Scientist: The target is the ATP-dependent Clp protease proteolytic subunit from Actinomycetes: MSGKASLYSQALHKLMSDMLEDRTIVISGELDRSVSTVVVSQLLLLNATDPHAAIRLYIDSAAGSLPSGFAICDTIDWITPEVSTWAIGAVGSVATLVLCSGAAGKRYALPGTDIVLRHPARDEGAEPITPPAATYHRWIGEMTHLLAERTGKHPNTISSDLRSRHHLAPTDSVAYGLVDHVATRGKFAPQGN

The starting minibinder is: MSEEELEKIRKAAKKTVEELREYMRKYGSVPDIWKDAYKLLANIAYEDDPEGRKRALEEVKKY

The two are predicted to dock like this:
């Protein structure tokens, strides 16, 4: 292990090298502790490397745990670079919170994205331990509050839409306040800083 | 992957680990996810320095 790169170490180096070159982070799949650790590591690393250059965060994730989502959002708020967020594929559950946590005016949805506001299940993305019910309900309340704050919707509207598994086409997600723009073909990244 | 690319990654990881360590000393705690990130980045930063890596990983246990 010490003097030799393992297959896992080689894969991690490649991921970090590609990310450093483009200042681009991709979330793909369930937001669990493993995925969020890598994402948080990437955010912190880009911040240390150049605190003044923007970061792009692409999100293709329809499930995950509340602590993982909160950890990413808290890290985005803590670091100096602006983070743009880009919904692609399918975005739901806690990933919608990450999506709307991008820098104001720099939250995007690609035209074909399926966006679903819903509560994560209590055991969703939780490993190795499912949270106690009281803890889960407190976290649901926090998610509701943050979504309301970042969209401008009343918390009761957010609560209702989360319970009903509210689907948003990309243009509806702009009207909802979840993102700022629908990205058109040929324009994947925002211009400038 | 070139040696230059590897060194760039190691330098960035080391800077990040050092900044997180200073934050932990100043404020006395960090979120658990940042401790996990610290450990991941320390393995990269000190992959050619087993004693340095051991010290870095022991340091985070204080918090």
């Amino acid at each position: 292990m010490s003097g030799k790169a393992s297959l896992y170490s080689q894969a991690l180096h490649k991921l970090m090298s590609d990310m450093l070159e483009d200042r681009t982070i991709v979330i793909s799949g369930e937001l669990d502790r493993s995925v969020s650790t890598v994402v948080v590591s990437q955010l912190l690393l880009l911040n240390a490397t150049d605190p003044h250059a923007a970061i792009r965060l692409y999100i293709d994730s329809a499930a995950g745990s509340l602590p993982s989502g909160f950890a990413i959002c808290d890290t985005i708020d803590w670091i100096t670079p602006e983070v743009s967020t880009w919904a692609i594929g399918a975005v739901g559950s806690v990933a919608t919170l990450v999506l709307c946590s991008g820098a104001a005016g720099k939250r995007y949805a690609l035209p074909g994205t399926d966006i679903v506001l819903r509560h994560p299940a209590r055991d969703e993305g939780a490993e190795p331990i499912t949270p106690p019910a009281a803890t889960y309900h407190r976290w649901i309340g926090e998610m509701t509050h943050l979504l309301a704050e970042r969209t401008g919707k009343h918390p009761n509207t957010i609560s209702s839409d989360l319970r009903s598994r509210h689907h948003l086409a990309p243009t509806d997600s702009v009207a909802y306040g979840l993102v700022d723009h629908v990205a058109t073909r040929g324009k994947f990244a925002p211009q400038g800083n | 992957m070139s040696e230059e690319e590897l060194e760039k990654i190691r330098k960035a990881a080391k800077k990040t680990v050092e900044e997180l360590r200073e934050y932990m000393r100043k404020y006395g705690s960090v979120p658990d996810i940042w401790k996990d990130a610290y450990k991941l980045l320390a393995n990269i930063a000190y992959e050619d320095d087993p004693e340095g890596r051991k010290r870095a990983l022991e340091e985070v246990k204080k918090y």

All structures and binding outcomes here are computed, not measured.

Should I worry about changing the binder's Ala13 to Ile and Arg53 to Asn?

Colleague: Yes, binding is predicted to worsen, so the start remains the working design. In helix 1, Ile13 rests against the target's Leu45, which alanine only grazed, but neighbouring Ala12 loses that contact. Binder Leu40 and Glu47 also let go of target Leu12 and His13. The added bulk may shift the binder, though the change at 53, away from the interface in helix 3, could contribute.

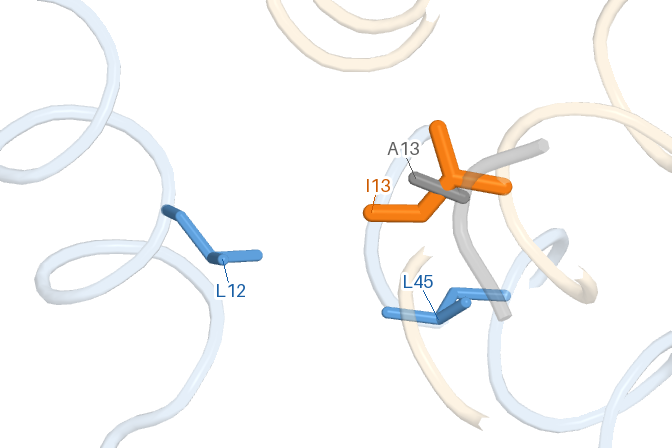
Ala13 to Ile, with the old side chain gray, the new one orange, and target Leu12 and Leu45 blue. The close-ups each come from a single predicted structure, whose polar contacts are dashed; some don't hold up in repeat predictions, and the text doesn't count them.

Scientist: Which way does binding move with Thr16 to Ala and Tyr46 to Phe?

Colleague: Upward, by prediction, and this becomes the working design. Thr16 in helix 1 lay against target Leu44 and Leu45, whereas alanine only brushes Leu44 and Ala48. Binder Leu41 now reaches Leu44 too, so a smaller residue may let the helices settle closer. Position 46 has no lasting target contact either way, but the two changes can't be separated.

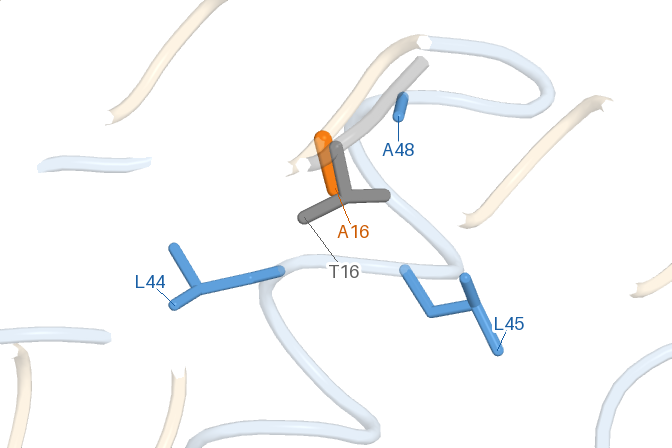
Thr16 to Ala beside target Leu44, Leu45 and Ala48.

Scientist: How does a mutant with Glu5 to Tyr, Leu41 to Arg and Asn43 to Ile compare with the working design?

Colleague: It is predicted to fall far short, with no reliable bound arrangement. Binder Leu41, in helix 2, sat against target Ser41, Leu44 and Leu45, while Glu5 hardly met the target and Asn43 had no stable contact. Burying arginine's charge in that largely nonpolar patch is the likeliest problem.

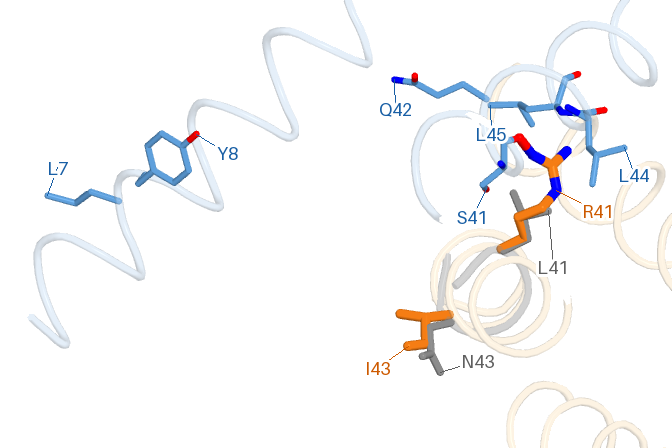
Leu41 to Arg and Asn43 to Ile, with target residues including Ser41, Leu44 and Leu45.

Scientist: With Asp32 to Glu and Leu40 to Tyr, is binding tightened or loosened?

Colleague: Loosened, in the model. Both lie in helix 2. Position 32 still only skims target Arg33, while position 40 trades target Leu12 for Val38 and Ser41, and binder Ile9 picks up target Met16. The ring may fit less well here, but either change could be responsible.

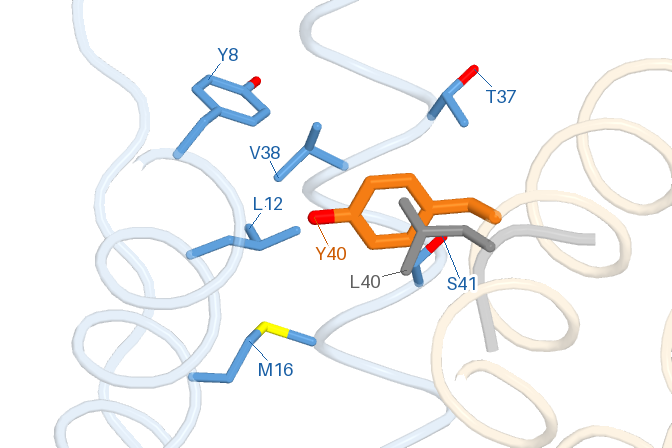
Leu40 to Tyr among target residues including Leu12, Val38 and Ser41.

Scientist: Is there cause for concern with Ala13 to Trp, Trp34 to Pro and Ala37 to Asn?

Colleague: Yes, predicted binding is far worse, and the binder can't be placed with confidence. Its Trp34 hydrogen-bonded to target Thr75 and leaned on Trp78, Ala37 sat against target Ser41, and Ala13 grazed Leu45. Proline may distort helix 2, and the larger replacements for both alanines may crowd the interface.

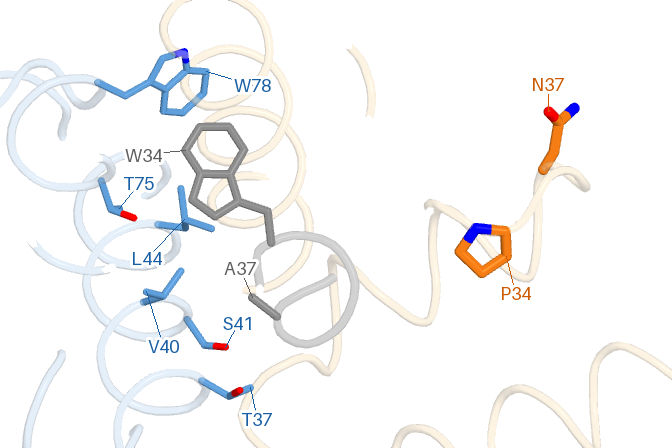
Trp34 to Pro and Ala37 to Asn, laid onto the earlier design's pose, near target Ser41, Thr75 and Trp78.

Scientist: Where do Ala12 to Leu and Glu47 to Tyr take binding?

Colleague: Sharply downward in the prediction, which yields no trustworthy complex. Ala12 in helix 1 nestled against target Leu45, and Glu47, in a loop, hydrogen-bonded to target His13. Leucine may be too big for the first site, and tyrosine may suit the second poorly.

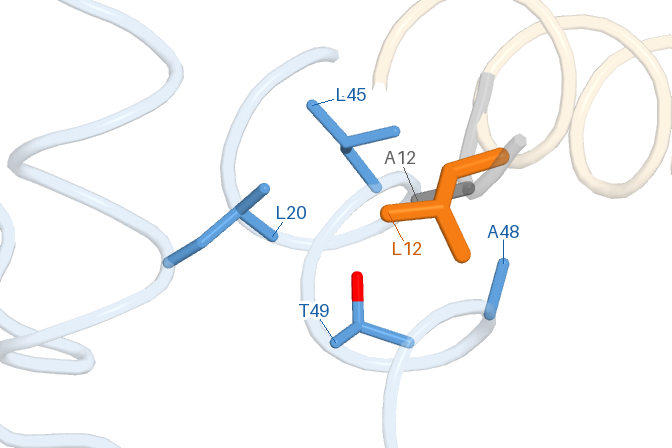
Ala12 to Leu beside target Leu20, Leu45, Ala48 and Thr49.

Scientist: Weigh Ala16 to Ile and Asp32 to Glu against the working design.

Colleague: That mutant is expected to underperform. Ile16 presses on target Leu44, Leu45 and Ala48, and Glu32 forms a salt bridge with target Arg33. However, binder Ala12 loses Leu45, and Lys15 loses both its packing and its hydrogen bond to the backbone of Ala48. A branched residue at 16 may prop helix 1 away, consistent with the earlier gain when threonine became alanine.

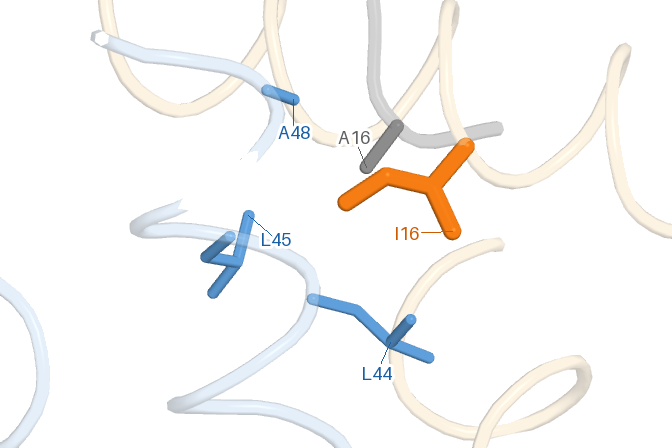
Ala16 to Ile facing target Leu44, Leu45 and Ala48.

Scientist: Do Glu5 to Lys, Ala37 to Gly and Leu40 to Phe tighten or loosen binding?

Colleague: They are predicted to loosen it greatly, leaving no dependable binding geometry. Glycine removes the methyl group that met target Ser41 and may destabilize helix 2, while phenylalanine puts a rigid ring where leucine met target Leu12. Neither explanation is tested alone.

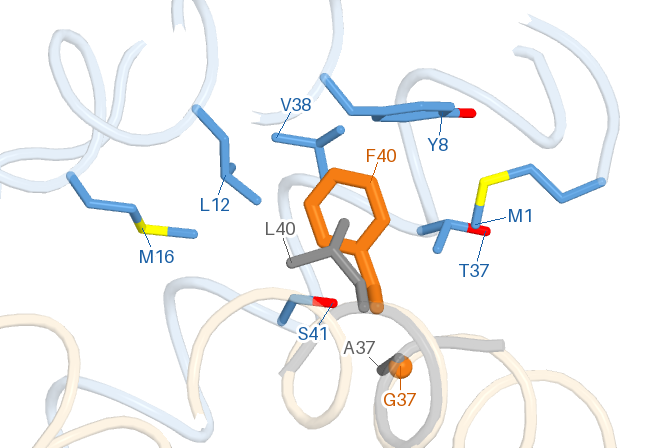
Leu40 to Phe and Ala37 to Gly, with target residues including Leu12, Met16 and Ser41.

Scientist: Should I worry about Glu5 to Lys, Leu6 to Glu and Trp34 to Ile?

Colleague: No, they should enhance predicted binding, and all three enter the working design. In helix 1, Glu5 only grazed target Ser17, but Lys5 makes a salt bridge with target Glu21. Glu6 brushes target His13, where leucine had no lasting contact. Ile34 gives up target Thr75 and Trp78 for Val40.

Elsewhere, binder Ile9 gains target Met16, Ala16 gains Leu44, and Ile33 moves from Val40 to Pro67, while binder Met1 and Ile44 lose His13 and Met16. Charge pairing and a compact hydrophobic residue at 34 plausibly help, although Lys5 didn't rescue the previous mutant.

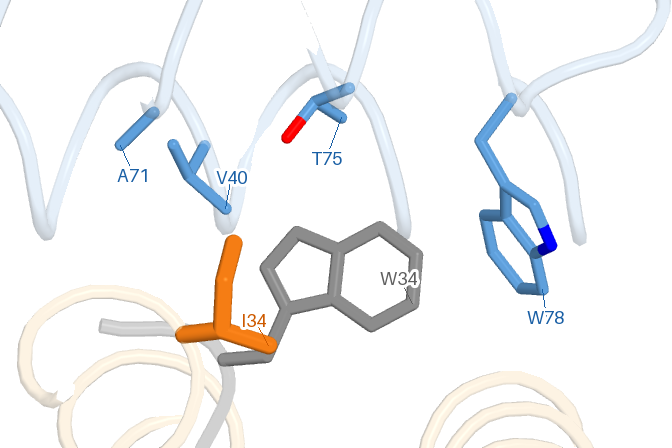
Trp34 to Ile near target Val40, Ala71, Thr75 and Trp78.

Scientist: Which direction does binding go with Leu40 to Tyr and Glu47 to Ser?

Colleague: It stays about flat in the prediction, so neither is kept. Tyr40 settles on target Met16 and Ser41, which leucine only skimmed in this design, while Ser47 drops glutamate's hydrogen bonds to target Ser9 and His13. A gain may offset a loss, or both may matter little here.

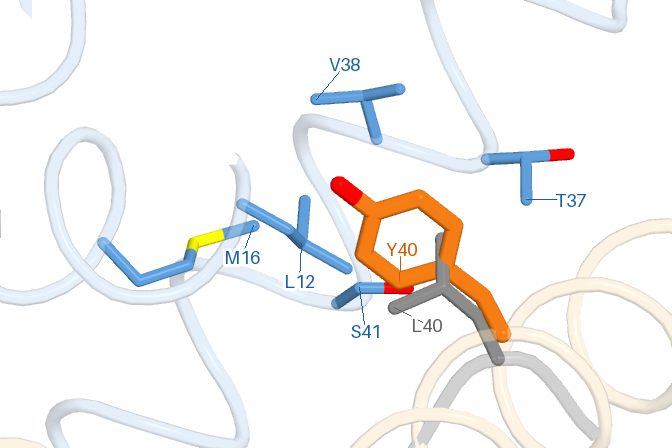
Leu40 to Tyr, with target residues including Leu12, Met16 and Ser41.

Scientist: How do Pro31 to Ser and Asp36 to Glu measure up to the working design?

Colleague: They probably underperform it, going by the model. Asp36 in helix 2 formed a salt bridge with target Arg33; the longer glutamate loses it while still touching Thr37. Ser31, in a loop, lightly meets target Ala71, where proline had no stable contact. Binder Ile33 gains Arg33, and binder Leu20 loses target Leu44. Reach may matter as well as charge at 36, and losing proline may slacken the loop.

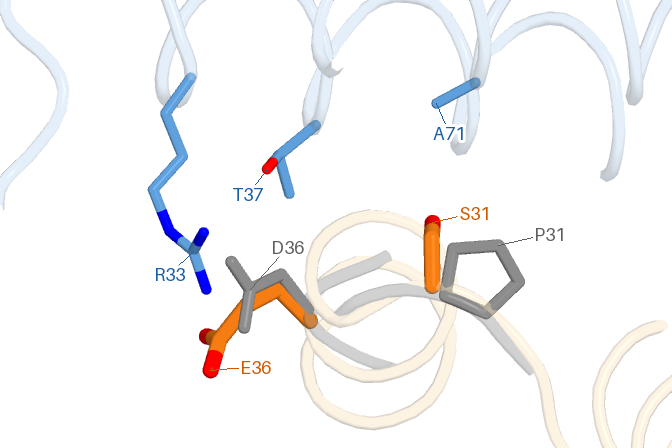
Asp36 to Glu and Pro31 to Ser near target Arg33, Thr37 and Ala71.

Scientist: With Ala45 to Gly and Glu47 to Asp, is binding tighter or looser?

Colleague: Tighter, as modelled, and both join the working design. Asp47 keeps the hydrogen bonds to target Ser9 and His13, and position 45 in helix 2 stays off the target. Binder Ile44 now lies against His13 and hydrogen-bonds to it through its backbone, while Ala12 adds target Thr49. The shorter acid, glycine's flexibility or both may draw the helix end closer.

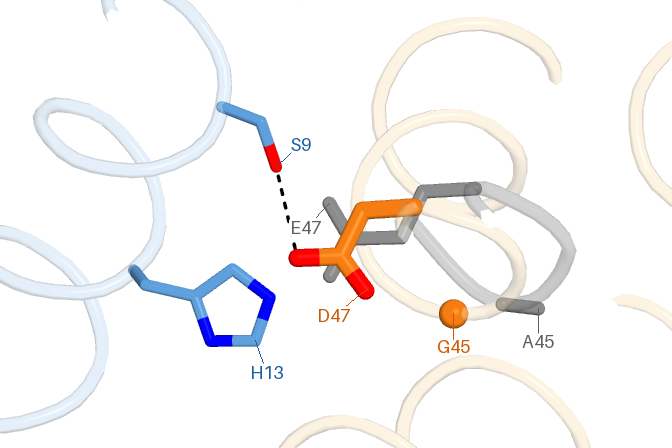
Glu47 to Asp and Ala45 to Gly, with target Ser9 and His13.

Scientist: Should Glu6 to Leu and Asp32 to Glu concern me?

Colleague: Yes, binding is predicted to worsen greatly. Leu6 engages target His13 and Glu32 forms a salt bridge with target Arg33, where both contacts had been glancing, so the contacts don't explain the drop. All three mutants carrying Glu32 fare worse, though it never appears alone.

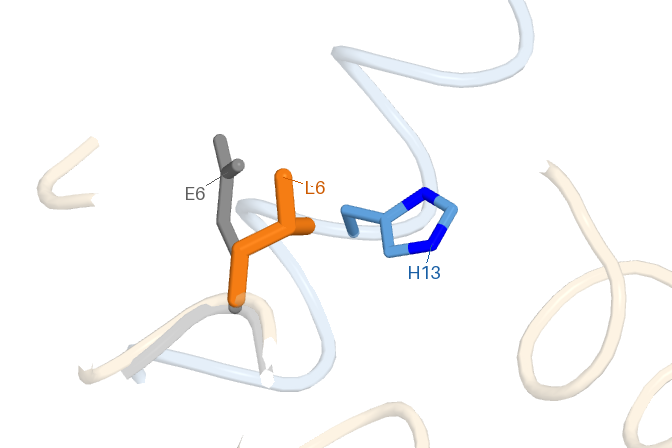
Glu6 to Leu beside target His13.

Scientist: Which way does binding shift with Arg10 to Ala and Ile33 to Leu?

Colleague: Far downward, by prediction. In helix 1, alanine loses arginine's contact with target His13, and binder Ile44 and Asp47 lose their hydrogen bonds to it. In helix 2, Leu33 gives up target Pro67 but adds Arg33, Thr37 and Val40. Weakening the network around His13 may outweigh that broader contact.

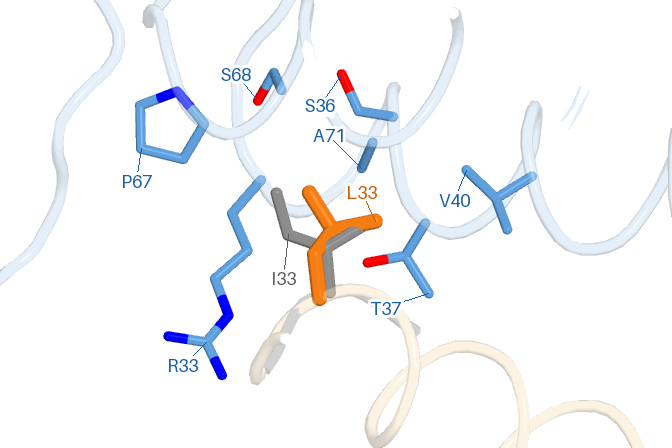
Ile33 to Leu among target residues including Ser36, Val40, Pro67 and Ala71.

Scientist: How do Ile9 to Ala and Tyr23 to Ala compare with the working design?

Colleague: They are expected to underperform it by a wide margin. Ile9 in helix 1 spanned target His13, Met16, Ser17 and Leu20, whereas alanine merely grazes Leu45. Ala23 still touches target Trp78, but binder Leu20 no longer does, and Asp47 loses His13. Removing two large side chains probably deprives this helix of support at both ends.

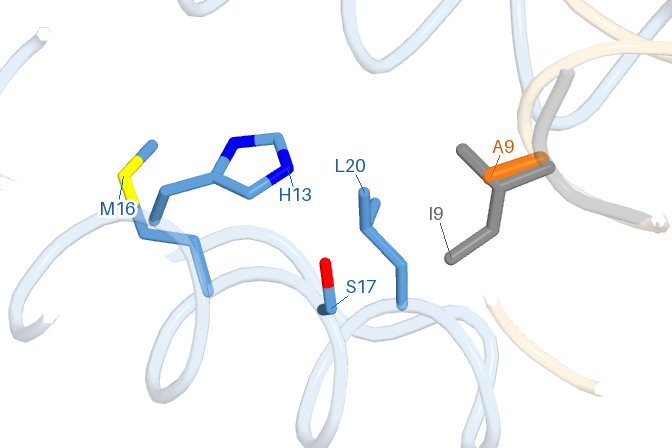
Ile9 to Ala, with target His13, Met16, Ser17 and Leu20.

Scientist: Which design comes out best overall?

Colleague: The one combining Glu5 to Lys, Leu6 to Glu, Thr16 to Ala, Trp34 to Ile, Ala45 to Gly, Tyr46 to Phe and Glu47 to Asp. It is predicted to bind far better than the start, with a confidently modelled interface.

Its sequence is: MSEEKEEKIRKAAKKAVEELREYMRKYGSVPDIIKDAYKLLANIGFDDDPEGRKRALEEVKKY

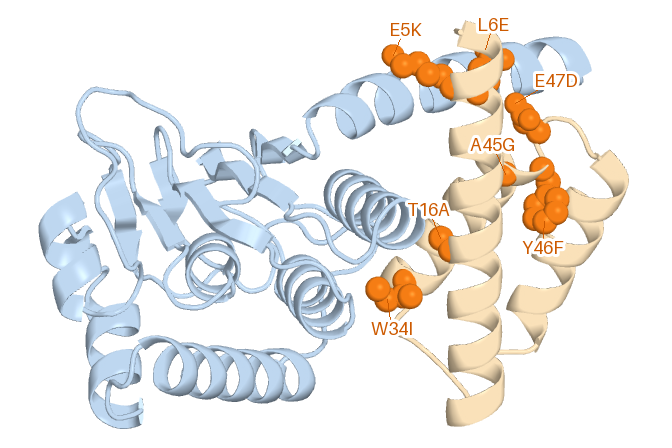
The final complex, with the target pale blue, the binder pale orange and side chains that differ from the start as orange spheres.

Scientist: So what does this target want from a binder?

Colleague: Since the changes came in groups, each preference is an inference. The predictions favor hydrophobic side chains sized to their sites: binder Ile9 against target Met16 and Leu20, binder Leu20 and Tyr23 against Trp78, Ile33 against Pro67 and Ala71, Ile34 against Val40, Leu41 against Leu44 and Leu45, and Leu40 and Ile44 against Leu12. Alanine suits the apparently tight spots at binder positions 12, 16 and 37.

Around that core, they favor polar partners with suitable reach: binder Lys5 for target Glu21, Lys15 for the backbone of Ala48, Asp36 for Arg33, and Asp47 for Ser9 and His13, with binder Arg10 and Ile44 also holding that histidine.

They disfavor mutants with extra bulk at binder positions 12, 13 or 16, arginine at 41, proline at 34, glycine or asparagine at 37, glutamate at 32 or 36, or alanine in place of Ile9, Arg10 or Tyr23. A new contact alone is no assurance of better predicted binding, especially when established ones are lost.